The surface this nanobody covers is mostly helical, a mix of small hydrophobic side chains and acidic ones, on a carrier domain-containing protein from Pseudonocardiaceae.

Target: MAAPTRDEVFAVLKEQVLAVAPDLDPVAVVPGASMAELGVDSLDRVDVVVAAVEALGVDAPLHGLGRAANLGELTELLRAGVAP

Starting nanobody: EVQLVESGGGLVQAGESLRLSCAASGSIAGAAFLGWYRQPPGKQREGVAAILLGGFTMYAESVKGRFAISKANAKNTVYLQMNSLRPEDTAVYYCKVTLGARLYWGQGTQVTVSS

This is the structural model for those sequences.
């Protein structure tokens, strides 16, 4: 399977953010935003990460993913961990 | 598709305990996230407790030491043990399950704690 692009990974991540926070304006969900700044509940932030890991088939420890400063950094960390 | 049904809510006095159950229509053994949320009157829904796939538990600060989340995979059921209840714990409690990258919600059970 070909490795996903940054945009493809971000699209999956954005889908998960909107799934836990359906009242968010999709326009506000951009790489420079963080889930905390968007008002996403602390447990929902964890749910987003684990759902994205599952959707993308990421083979990486979840602990490192929690250090991302924004959705763009999280996208790159997820992309780096996608299993072949 | 997974359907979730919460039960065990009710009216209790402050200081009492209550145990909520969330019965799933299918297996939850592989769920990435199993959680309880609550919506207090006039407020937004907030996360209460969660179990992750590795068995790790997380709690909102306001409930740590009083609430305990657990699961019984053989019964496809998630539990929330609520001890030392306070009036501010009054809310509709919802369970949420993330399985196959999809989120499933129950319809909620009312918990009312009188002083």
């Amino acid at each position: 399977m070909a490795a996903p692009t940054r945009d493809e990974v971000f699209a999956v991540l954005k889908e998960q953010v909107l799934a836990v926070a359906p009242d968010l304006d999709p326009v506000a969900v951009v790489p420079g935003a963080s889930m905390a700044e968007l008002g996403v509940d602390s447990l929902d932030r964890v749910d987003v990460v684990v759902a994205a890991v599952e959707a993308l088939g990421v083979d990486a420890p979840l602990h490192g993913l929690g250090r991302a400063a924004n959705l763009g950094e999280l996208t790159e960390l997820l992309r780096a961990g996608v299993a072949p | 598709e997974v359907q979730l049904v919460e039960s065990g809510g009710g009216l209790v006095q402050a200081g009492e305990s209550l145990r909520l159950s969330c019965a799933a229509s299918g297996s939850i053994a592989g769920a990435a996230f199993l959680g309880w949320y609550r919506q207090p009157p006039g407020k937004q829904r907030e996360g209460v407790a969660a179990i992750l796939l590795g068995g790790f538990t997380m709690y909102a600060e306001s409930v740590k030491g009083r609430f305990a989340i657990s699961k019984a995979n053989a019964k496809n059921t998630v539990y929330l043990q609520m001890n030392s209840l306070r009036p501010e714990d009054t809310a509709v409690y919802y369970c949420k399950v993330t399985l196959g990258a999809r989120l499933y919600w129950g319809q909620g059970t009312q918990v009312t704690v009188s002083s």

Numbering runs sequentially along each chain, without an antibody scheme. All structures and outcomes here are in silico predictions, and no binding is measured.

At the start, the binder's CDR1 and CDR2 rest on target Leu43, Val46, Asp47 and Val50, while its framework hydrogen-bonds to Asp41 and Asp44. CDR3 reaches from target Ala19 and Val20 across Asp44 and Asp47 to Ala51, Glu54 and Ala55. Each step mutates the parent, the best design so far.

Problem: What does A50G/L103I, in CDR2 and CDR3, do?

Solution: It ranks far lower. In the parent, Ala50 touches target Leu43, and Leu103 lies against target Ala19 and Val20. The variant has no reliable pose, so either the lost methyl or the shifted branch could be responsible.

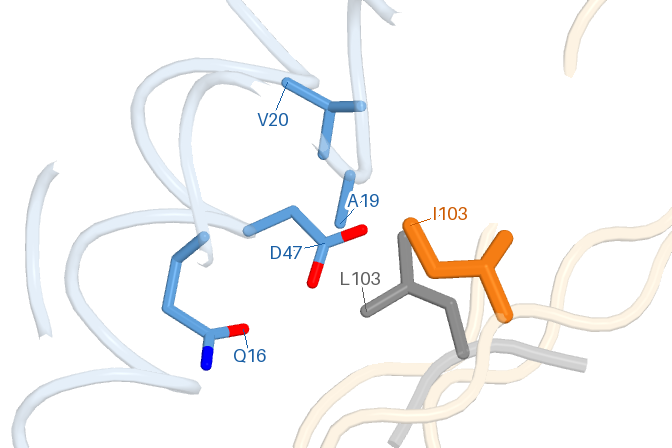
L103I near target Ala19 and Val20, with the old side chain gray, the new one orange and target residues blue. The close-ups each come from a single predicted structure, whose polar contacts are dashed; the description keeps to bonds found in a majority of the models.

Problem: How does G100N/A101V fare in CDR3?

Solution: Predicted affinity is higher, and this becomes the parent. Val101 keeps the backbone hydrogen bond to target Glu54 and the contact with Ala55, and adds packing on Glu54. Asn100 only grazes Glu54, giving up glycine's backbone bond. Elsewhere, binder Leu52 gains target Val50 and binder Thr98 loses Ala51. Extra packing may explain the gain, but neither mutation is isolated.

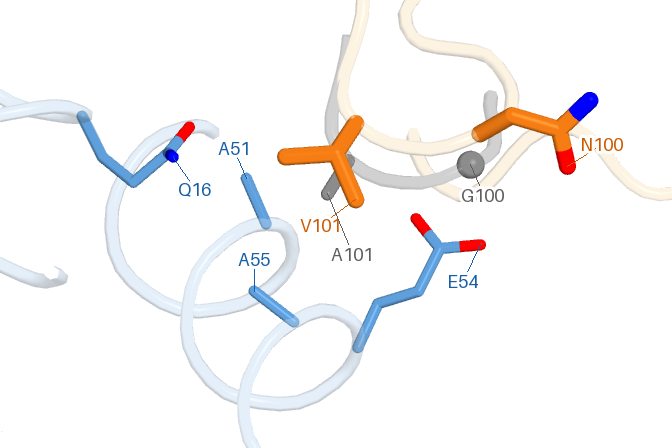
G100N/A101V beside target Glu54 and Ala55.

Problem: What if V101T puts a hydroxyl in place of a methyl?

Solution: The ranking is essentially unchanged, and Val101 stays. Threonine retains the backbone bond to target Glu54 and the Ala55 contact but stops packing on Glu54, so that packing alone seems to matter little.

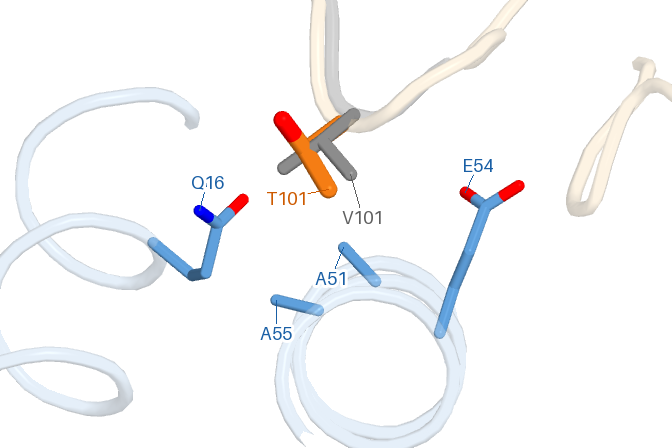
V101T beside target Glu54 and Ala55.

Problem: What follows from T98Y/N100D, both in CDR3?

Solution: Predicted binding is much worse, with no dependable pose. Binder Thr98 loses the hydroxyl that bonded to target Asp47. A bulky ring may not fit there, and Asp100 may be repelled by target Glu54.

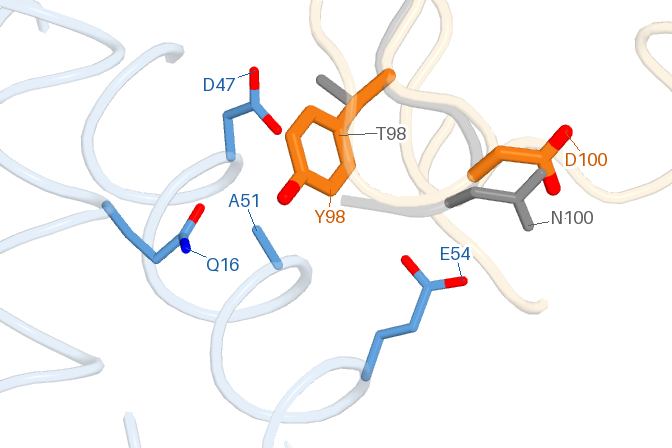
T98Y/N100D overlaid on the parent's pose, near target Asp47 and Glu54.

Problem: How does N100I compare with the parent?

Solution: It ranks lower. Asparagine's faint contact with target Glu54 disappears, and isoleucine finds no steady partner, although binder Val101 gains target Gln16. A branched hydrophobic residue may suit this loop position poorly, but the contacts don't settle it.

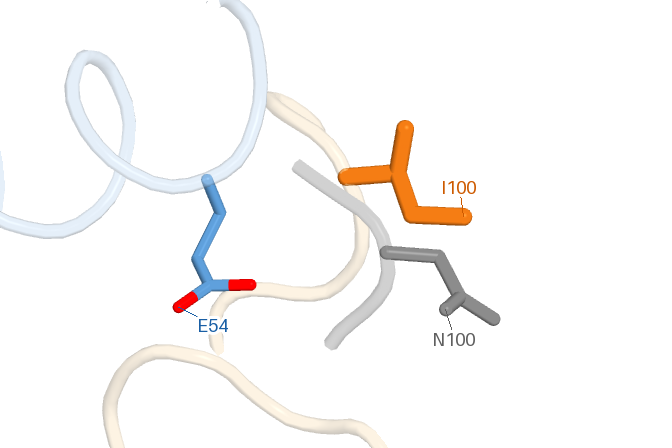
N100I with target Glu54.

Problem: What is the effect of T98E?

Solution: The predicted effect is strongly negative, and no pose is trustworthy. Threonine donates a hydrogen bond to target Asp47, whereas glutamate normally cannot, and would bring like charges together.

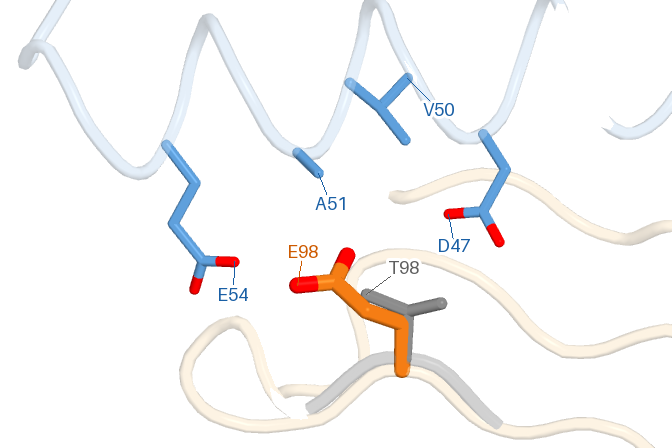
T98E overlaid on the parent's pose, near target Asp47 and Ala51.

Problem: And A32H/T98K, in CDR1 and CDR3?

Solution: This pair is predicted to diminish binding sharply, leaving the pose uncertain. Binder Ala32 had touched target Val50, and Thr98 had bonded to Asp47. Lysine offers a complementary charge, so position 98 may need a short side chain, though His32 could also be at fault.

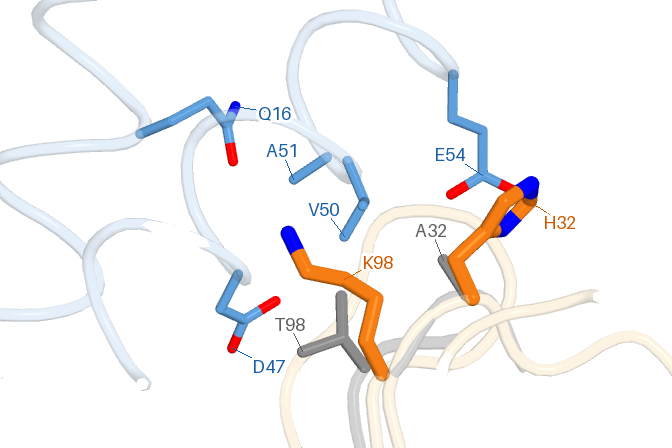
A32H/T98K overlaid on the parent's pose, near target Asp47 and Val50.

Problem: What comes of A32M/L34A in CDR1?

Solution: It is predicted to boost binding, and both mutations carry forward. Met32 keeps alanine's contact with target Val50 and extends to Glu54, plausibly because a flexible chain can lie along the helix. Position 34 has no steady target contact before or after, but an indirect contribution remains possible.

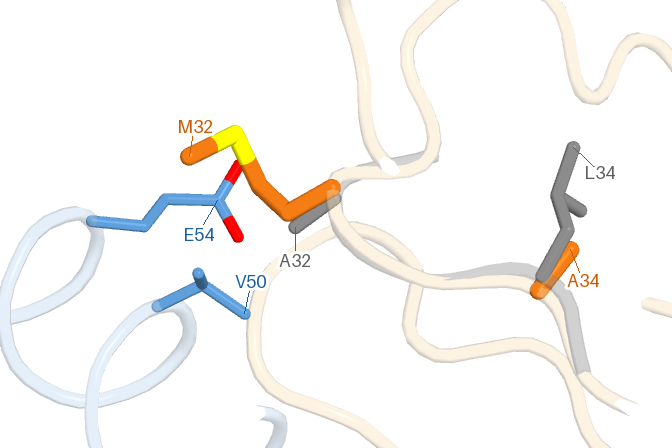
A32M/L34A with target Val50 and Glu54.

Problem: Where does K96S/T98P, in CDR3, rank?

Solution: Far lower, and without a credible pose. Serine cannot make Lys96's salt bridges to target Asp44 and Asp47, and proline cannot make Thr98's hydrogen bond to Asp47. Either loss could be costly.

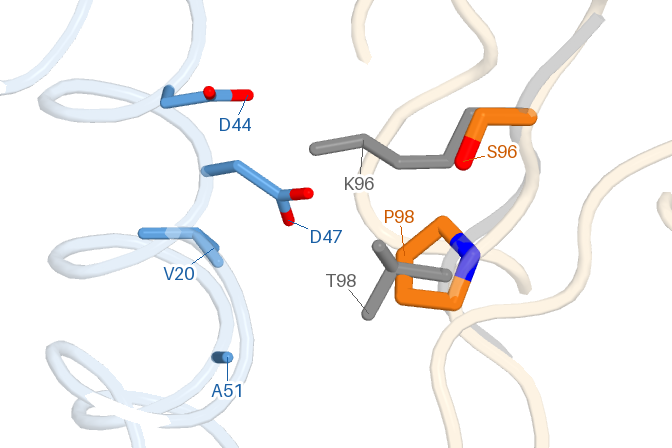
K96S/T98P overlaid on the parent's pose, near target Asp44 and Asp47.

Problem: What does F33M do in CDR1?

Solution: Predicted affinity falls steeply, and the binder finds no convincing placement. Phe33 lies against target Leu43 and Asp47. Methionine is hydrophobic too, so the ring's flat, rigid shape probably matters.

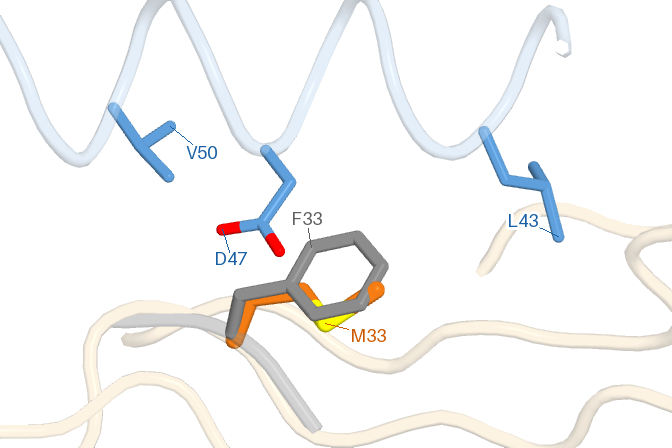
F33M overlaid on the parent's pose, near target Leu43 and Asp47.

Problem: How does A50V/V101T perform?

Solution: It ranks much lower. Val50 of the binder still touches target Leu43, but binder Phe33 and Met58 lose that residue, and Phe33 picks up Val46. Thr101 packs on target Glu54 and Ala55 without the backbone bond. Since V101T was neutral in an earlier parent, crowding at position 50 is the likelier cause.

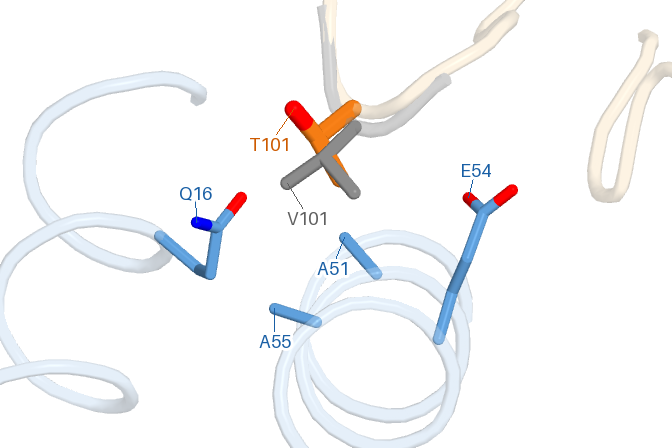
V101T, one of this step's mutations, beside target Glu54 and Ala55.

Problem: What about F33H/K96Y, in CDR1 and CDR3?

Solution: The variant is predicted to bind far worse, and its pose is unresolved. A smaller, polar ring replaces the one covering target Leu43 and Asp47, while tyrosine removes the charge paired with Asp44 and Asp47. Their costs cannot be separated.

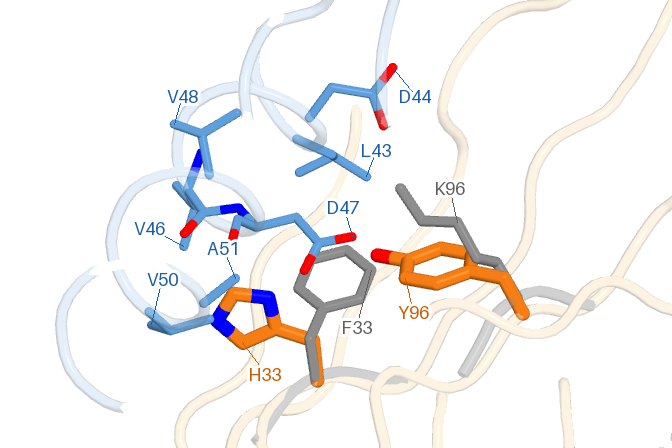
F33H/K96Y overlaid on the parent's pose, near target Leu43, Asp44 and Asp47.

Problem: What happens with L103R in CDR3?

Solution: The predicted effect is positive, giving a new parent. Leucine touched target Ala19 and Val20. Arginine gives up Ala19 but keeps Val20, hydrogen-bonds to Gln16 and forms a salt bridge with Asp47. Its hydrocarbon stem and charged tip seem well matched to this border between hydrophobic and acidic surface.

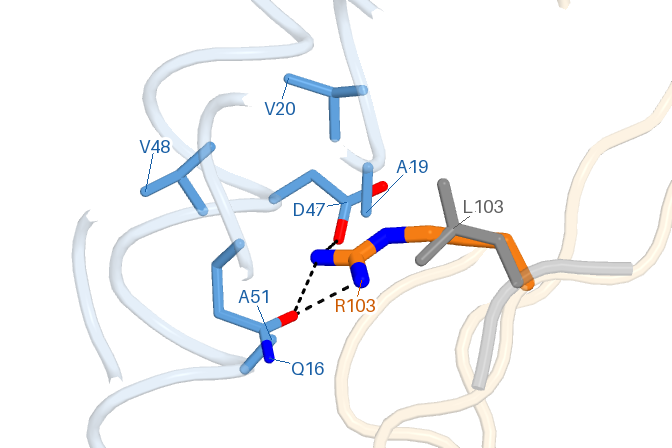
L103R among target Gln16, Val20 and Asp47.

Problem: How does A50Q fare in CDR2?

Solution: Predicted affinity is much lower. Alanine by now only brushes target Leu43, whereas glutamine contacts both Leu43 and Val46. Yet binder Phe33 loses Leu43, as it did with valine at position 50, suggesting that larger residues displace a more valuable contact.

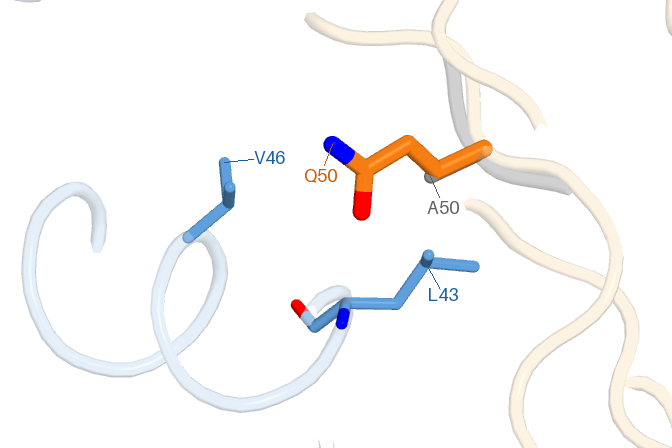
A50Q beside target Leu43 and Val46.

Problem: What results from F33R?

Solution: It ranks far lower, with no reliable pose. Arginine could in principle pair with target Asp47, but apparently cannot replace the phenyl ring's fit against that residue and Leu43.

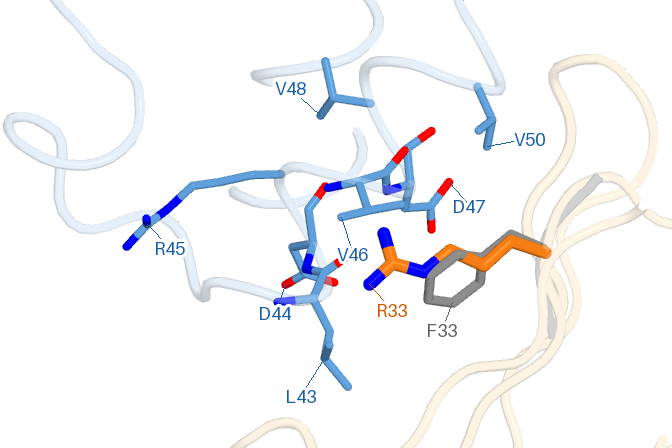
F33R overlaid on the parent's pose, near target Leu43 and Asp47.

Problem: What does M58Y/R103K, in CDR2 and CDR3, do?

Solution: It is predicted to bind worse, so the parent stays. Tyr58 touches target Val46 as methionine did, and binder Phe33 now reaches it too. Lys103 preserves arginine's interactions with target Gln16, Val20 and Asp47, adding packing on Ala19 and Asp47. The contacts don't explain the decline.

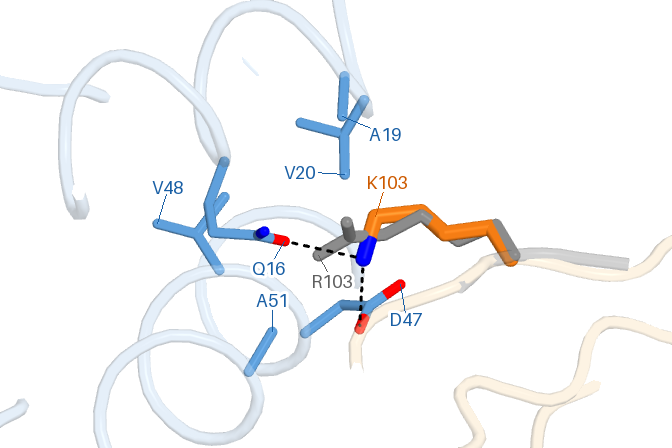
R103K among target Gln16, Ala19, Val20 and Asp47.

The best design carries A32M/L34A/G100N/A101V/L103R, ranks far higher than the start and has a confidently predicted interface.

Final nanobody: EVQLVESGGGLVQAGESLRLSCAASGSIAGAMFAGWYRQPPGKQREGVAAILLGGFTMYAESVKGRFAISKANAKNTVYLQMNSLRPEDTAVYYCKVTLNVRRYWGQGTQVTVSS

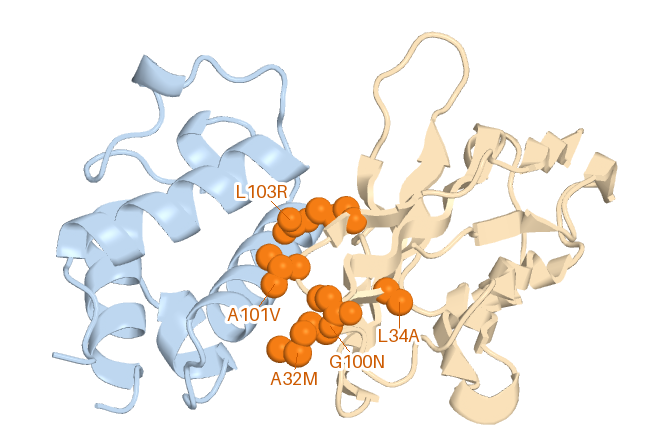
The final complex, with the target pale blue, the binder pale orange and side chains that differ from the start as orange spheres.

The predictions favor a binder that meets target Asp44 and Asp47 with positive charges and hydrogen-bond donors: Lys96, a compact Thr98, and Arg103, which also reaches Gln16 and Val20. Lys96 is only ever mutated alongside another residue, so its importance is inferred. Binder Tyr37 and the Gly47 backbone bond to target Asp44 and Asp41, though neither is varied.

On the hydrophobic surface, the predictions favor Phe33 over target Leu43, with a small Ala50 leaving it room, and retain Leu52 and Met58 on Val46. Toward target Val50, Glu54 and Ala55, they favor Met32 and Val101, each introduced with a partner (Ala34 and Asn100), and tolerate threonine at 101. They argue against replacing Phe33, enlarging Ala50, putting isoleucine at 100, or placing acidic or bulky residues at 98, even where a mutation adds contacts.